The target is an XRE family transcriptional regulator from Bifidobacterium adolescentis, possibly a single domain of it: MTYGNINDMASARIRAVMAAQNIPVAKVAEVWHQSVDMASRRINGTVELKLSEIDAFASNTGYKPIDFLADRFEIKMPALADVA

The starting binder is a nanobody: QVQLQESGGGLVQPGGSLRLSCAASGSISSFNVVGWYRQVPGKERELVATIDDKEYPAFADSARGRFTISRGNAKNTVYLQMNNLKPEDTAVYYCWSLRFTPDSEPTWGQGTQVTVSS

Backbone model:
Amino acid sequence: MTYGNINDMASARIRAVMAAQNIPVAKVAEVWHQSVDMASRRINGTVELKLSEIDAFASNTGYKPIDFLADRFEIKMPALADVA
Amino acid sequence: QVQLQESGGGLVQPGGSLRLSCAASGSISSFNVVGWYRQVPGKERELVATIDDKEYPAFADSARGRFTISRGNAKNTVYLQMNNLKPEDTAVYYCWSLRFTPDSEPTWGQGTQVTVSS
């Protein structure tokens, strides 16, 4: 396991949650009030994440913001009642 | 187009171990996330583990502490080491990869059967 910086760790965790909960880039763009291109660049690590972006993502996915920065991380499965 | 091929599945007794491999026809480093899903017949696929291009792993709660995931850079391969296997781990395991671009489309492998039975 190779550690980069804390931003790389947070973005990696966001990507893992997006995969587990089947969240498309467009949905994250809506959450962040950004264009799809802007959100994509933050999700793939081209642009660093702001704390407000981590906070908003966490609020919409069942995490606390600190979970994305903590020593350990677990993937949570999507809520069964979520409507597509 | 990158293709993914799984191997290493099979029949194992409870408490046993298996190592799954996923080989890519192209560079795995071009994907933001590579990982493993599993599917029990009649149920939806569920994520088991992921590893990103900087080798940060993440695990579903059901896999935490029992499974590890790693990348073999020289062979364009991702490995899932499964230890202390339980009957509820019986499923078809799929390798999976994704780039997070506006037009993201996942790439799926064909699947490999893992059966945990005495």

Numbering is sequential along each chain, with no antibody scheme. Residues belong to the binder unless marked as the target's. Every structure and outcome here is computed, and none is measured in an assay.

The site centres on the target helix bearing D8, A12, R15 and A19. In CDR2, D52 forms a salt bridge with target R15, Y56 lies against target Y3, D8, M9 and A12, and F59 pairs backbones with target I75. In CDR3, F100 rests on target R15, M18, V25 and I43. Each step edits the parent sequence, the best design so far.

Q: Does E55→G reduce predicted binding to the target?

A: No, predicted binding holds. Neither glutamate nor glycine makes lasting contact from this CDR2 position, so the side chain seems dispensable. D52 adds packing on target R15, but the parent sequence stays.

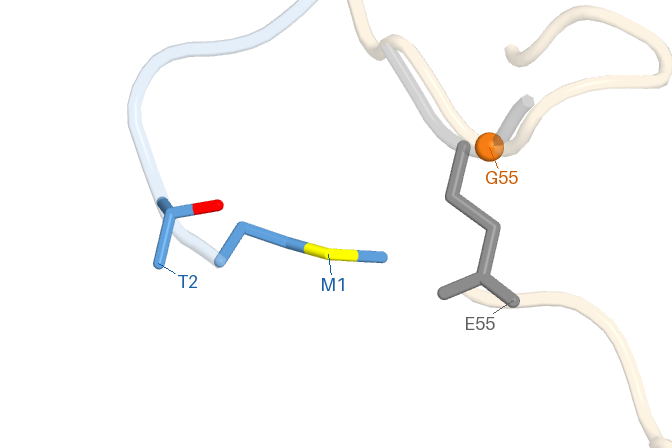
E55→G near target M1 and T2, with the old side chain gray, the new one orange and target residues blue. Throughout, dashed lines are the polar contacts of just the one model drawn; a bond that most other predictions lack is treated as absent in the text.

Q: Is Y56→K with F100→M worth synthesizing if my goal is tighter binding?

A: No, it is predicted to bind worse. The edits remove aromatic rings from both CDR2 and CDR3, and the variant finds no reliable placement on the target. Either lost ring could be responsible. Both edits are dropped.

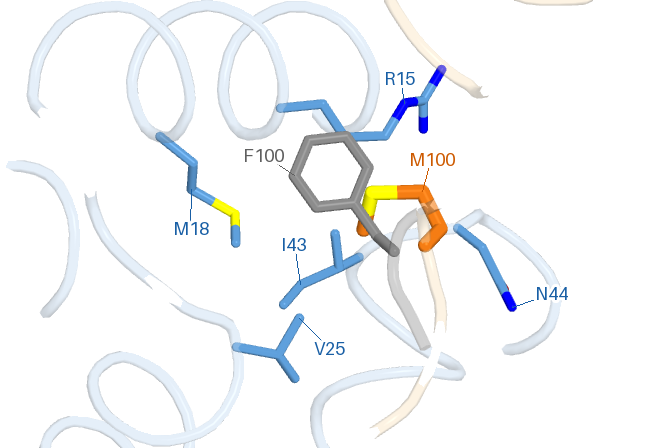
F100→M beside target R15, M18, V25, I43 and N44.

Q: How does F100→H with S104→R look for binding?

A: Poor; predicted binding deteriorates. Histidine is more polar than the phenylalanine that lay on a largely hydrophobic patch, and arginine adds charge at a CDR3 position with no stable contact. The pose is too uncertain to say which matters, and neither edit stays.

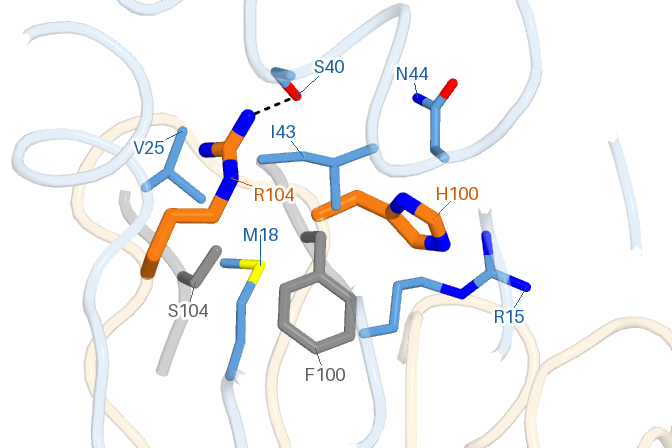
F100→H and S104→R with target R15, M18, V25, S40, I43 and N44.

Q: Is P57→N with F100→L enhancing, neutral or detrimental for affinity?

A: Detrimental, by prediction. P57 has no lasting contact, though proline may stiffen CDR2, and leucine offers less surface than F100. With no dependable pose, contacts cannot explain the loss. The parent sequence stands.

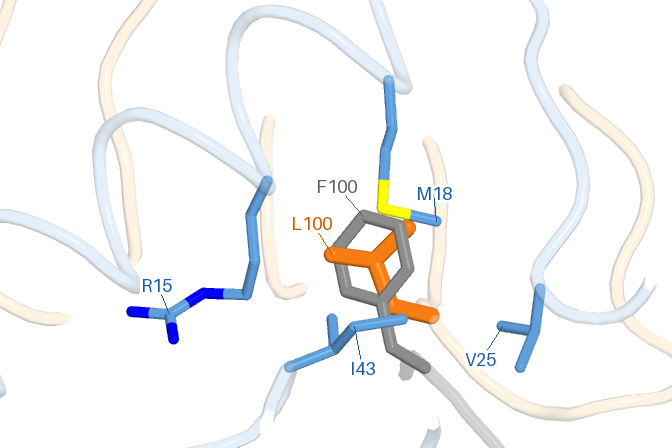
F100→L among target R15, M18, V25 and I43.

Q: Does L98→Y with T101→S push affinity up or down?

A: Up, and the predicted gain is large. In CDR3, L98 had no stable contact, whereas Y98 packs against target A19, N22 and I23 and hydrogen-bonds to the backbone of that isoleucine. Tyrosine's broad ring and polar tip plausibly suit this turn at the helix end. S101, like the threonine, only grazes the target.

The binder also shifts. V33 meets target A19, S104 meets target P24, and K54 leaves target D8 to bond with the backbone of target N44, while framework Y37 loses its bond to the target A19 backbone. The credit belongs to the pair, and both edits enter the parent sequence.

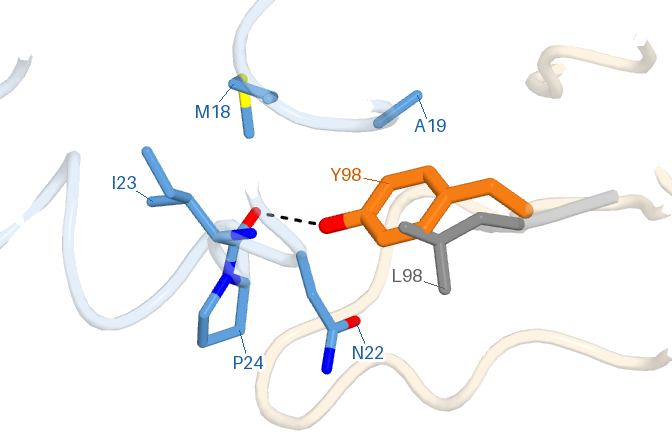
L98→Y with target M18, A19, N22, I23 and P24, the old binder overlaid on the new pose.

Q: Does P57→L weaken predicted binding?

A: Yes, sharply. In the shifted pose P57 packs against target M1, and leucine loses that contact. Proline may also hold CDR2 in a useful shape. Framework R64 trades packing on target R72 for a salt bridge with target E74, which does not rescue the edit.

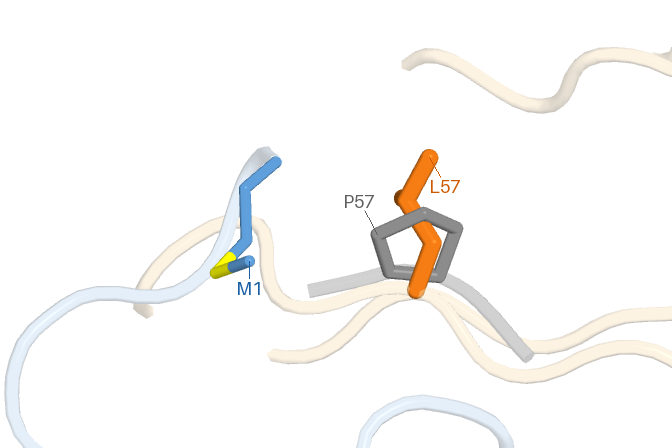
P57→L next to target M1.

Q: Is the Y98→R variant worth making for tighter binding?

A: No, it is expected to bind far worse. Arginine keeps the hydrogen bond to the backbone of target I23 but loses the packing on target A19, N22 and I23. V33, K54 and S104 also give up their recently gained contacts. The bond alone appears insufficient, so Y98 stays.

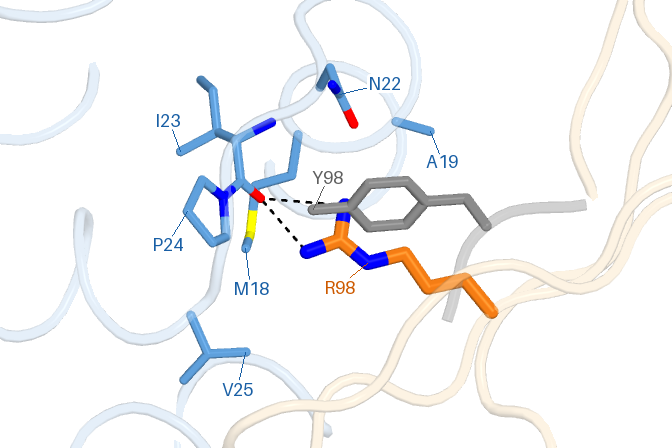
Y98→R with target M18, A19, N22, I23, P24 and V25.

Q: How does F100→E look for binding?

A: Very poor; predicted binding falls steeply. Glutamate touches target V25 and hydrogen-bonds to target S40, but loses the packing on target R15, M18 and I43. A carboxylate probably pays heavily for shedding water in this greasy patch, even with an arginine nearby. The edit is discarded.

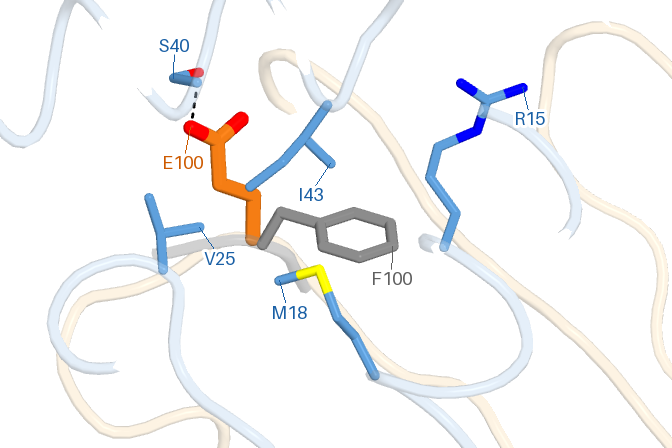
F100→E with target R15, M18, V25, S40 and I43.

Q: How would you classify the effect of Y98→N with S101→T on affinity?

A: Detrimental, as modelled. The short asparagine keeps none of tyrosine's contacts, while threonine just brushes target V25 and S40. The binder shifts and regains starting contacts, including Y37's bond to target A19. The lost ring is a plausible cause, though not isolated here. Neither edit is kept.

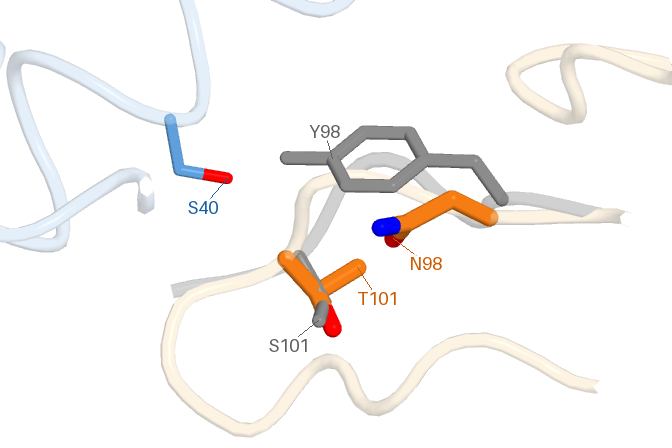
Y98→N and S101→T with target S40, the old binder overlaid on the new pose.

Q: Which way does S101→K with S104→D move affinity?

A: Down, the prediction says. Lysine only skims target S40 and N44, and aspartate loses serine's packing on target P24. Although Y98 is still present, the binder shifts, and V33 and K54 lose their holds on target A19 and N44. One or both charges may unsettle CDR3. Both serines stay.

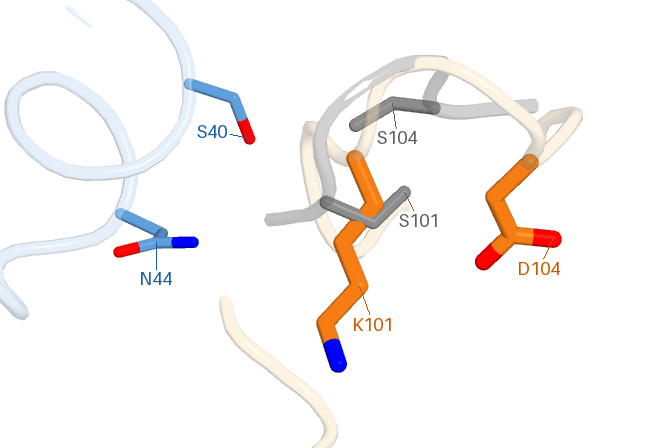
S101→K and S104→D with target S40 and N44, the old binder overlaid on the new pose.

Q: Does D52→N with Y56→L reduce predicted binding?

A: Yes, greatly. Asparagine lacks the charge that paired with target R15, and leucine replaces the ring lying on target Y3, D8 and A12. No trustworthy pose emerges, so the two losses cannot be weighed separately. The parent sequence is unchanged.

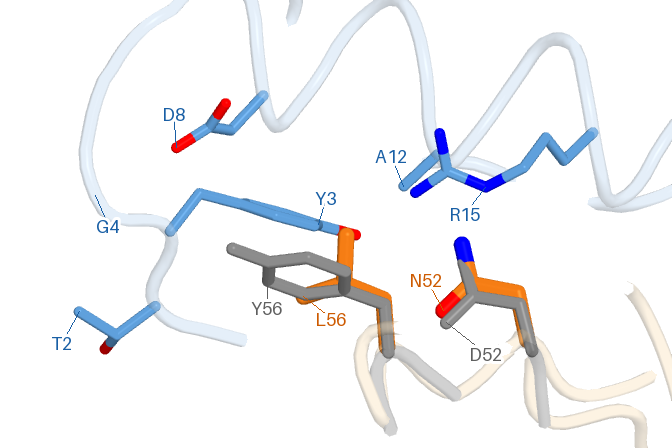
D52→N and Y56→L with target T2, Y3, G4, D8, A12 and R15, the variant overlaid on the earlier pose.

Q: Would Y56→K alone be worth synthesizing?

A: No, it is predicted to bind much worse. Lysine still touches target Y3 and forms a salt bridge with target D8, but no longer packs on target D8 or A12. An exposed ion pair seems a poor trade for a broad ring against the helix. Y56 stays.

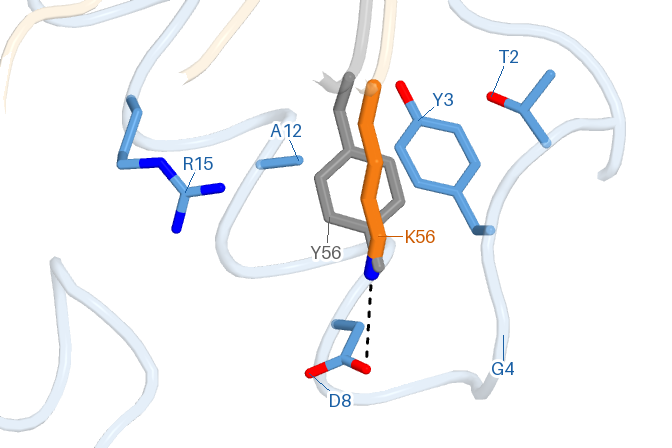
Y56→K with target T2, Y3, G4, D8, A12 and R15.

Q: How does D53→G with Y98→N look?

A: Very poor, with a large predicted loss. In CDR2, glycine gives up only a glancing contact with target R15, while N98 forfeits all of tyrosine's packing and bonding. The binder shifts, and K54 swaps target N44 for a salt bridge with target D8. Glycine's own effect is unresolved, and both edits are dropped.

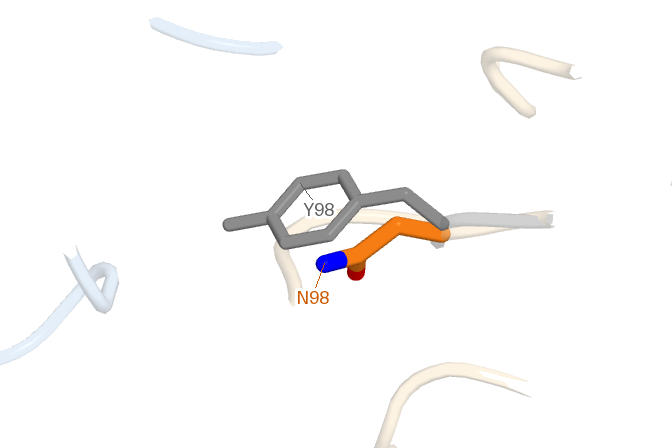
Y98→N, the old binder overlaid on the new pose, with no target residue near enough to draw.

Q: Is T50→P with A58→K enhancing, neutral or detrimental?

A: Strongly detrimental, by prediction. In CDR2, T50 lightly touches target A16 and I75, and A58 packs on the same isoleucine. Proline could distort the strand and lysine could crowd a hydrophobic contact, but without a credible pose both remain guesses. Neither edit stays.

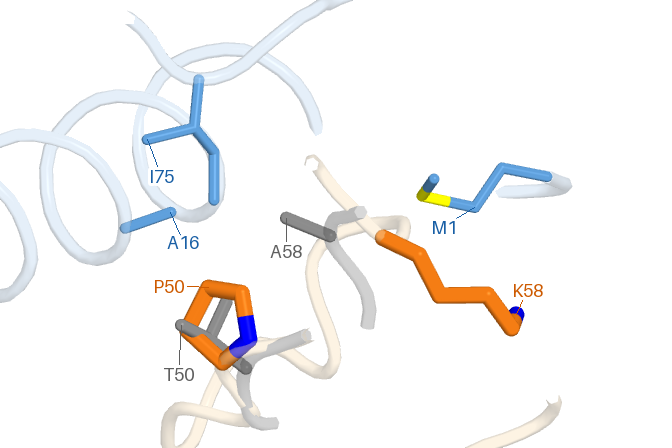
T50→P and A58→K with target M1, A16 and I75, the variant overlaid on the earlier pose.

Q: Does P102→E push affinity up or down?

A: Up, with a clear predicted gain. In CDR3, proline only grazed target P24 and A26, whereas glutamate packs on that alanine. T50 also settles against target I75. No new salt bridge appears, so longer reach or a freer backbone may matter more than charge. E102 joins the parent sequence.

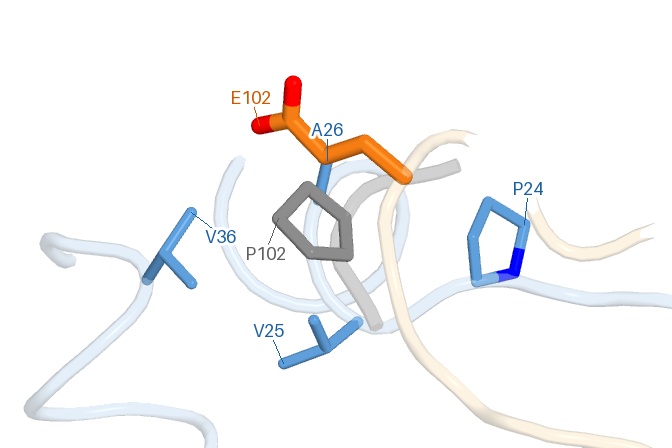
P102→E with target P24, V25, A26 and V36.

Q: Does Y98→N alone reduce predicted binding?

A: Yes, severely. In this parent sequence Y98 packs on target A19, N22 and I23 and bonds to the backbones of the latter two. Asparagine loses all of this, and the binder shifts, pulling V33 off target A19 and T50 off target I75. The lone edit supports Y98 as an anchor, and tyrosine stays.

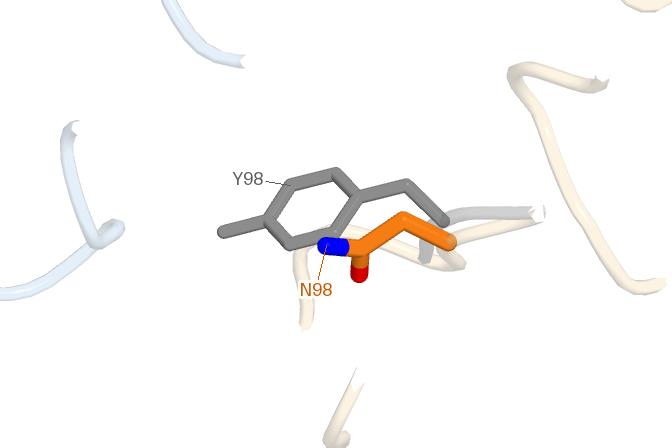
Y98→N, the old binder overlaid on the new pose, with no target residue within drawing range.

Q: Is F100→L on its own worth making for tighter binding?

A: Probably not; predicted binding is about unchanged. Leucine keeps the packing on target R15 and M18 and the backbone bond with target V25. It loses target I43, but F31 in CDR1 now packs on target V25, I43 and N44, perhaps compensating. In this background a nonaromatic hydrophobe seems enough. The parent sequence keeps F100.

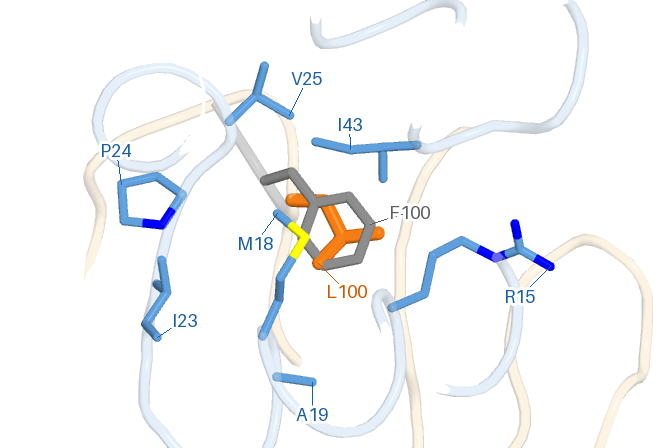
F100→L with target R15, M18, A19, I23, P24, V25 and I43.

Q: How does K54→P with F100→Y look for binding?

A: Very poor; predicted binding drops markedly. Y100 retains phenylalanine's contacts and adds packing on target V25. P54 loses lysine's packing on target R15 and N44 and its bond to the target N44 backbone, and Y98 loses its bond to target N22. The contacts point toward proline, but the added hydroxyl cannot be cleared. Both edits are dropped.

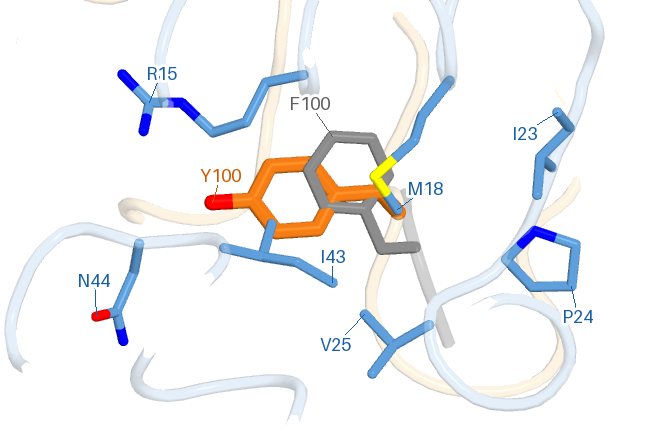
F100→Y with target R15, M18, I23, P24, V25, I43 and N44.

The best design carries L98→Y, T101→S and P102→E. Its modelled interface is confident, and it is predicted to bind far better than the start: QVQLQESGGGLVQPGGSLRLSCAASGSISSFNVVGWYRQVPGKERELVATIDDKEYPAFADSARGRFTISRGNAKNTVYLQMNNLKPEDTAVYYCWSYRFSEDSEPTWGQGTQVTVSS

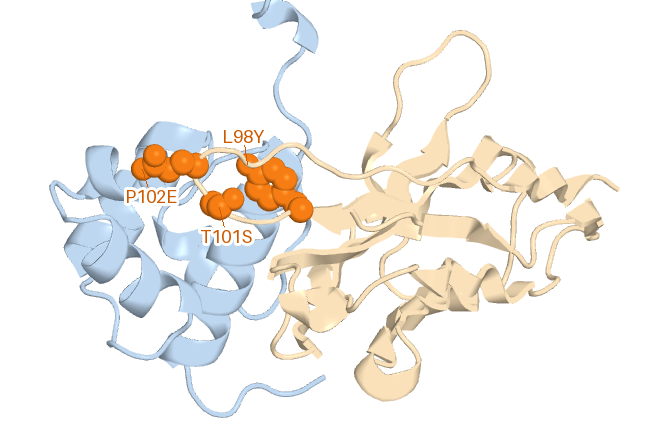
The final complex, target pale blue and binder pale orange, with side chains that differ from the start as orange spheres.

For this target, the predictions favor tyrosine at binder position 98, supplying both packing and backbone hydrogen bonds around target A19, N22 and I23. They favor a hydrophobe at 100 against target R15 and M18, with phenylalanine and leucine comparable in the final design, and glutamate over proline at 102, beside target A26. In CDR2 they favor the ring of Y56 on target Y3 and A12, and P57 on target M1.

The best design also keeps D52 paired with target R15, K54 reaching target N44, small residues at 50 and 58 against target I75, and serines at 101 and 104, though these are tested only in paired edits. The predictions argue against a charge at 100, a short polar residue at 98, and trading the packing at 56 or 98 for a lone salt bridge or hydrogen bond.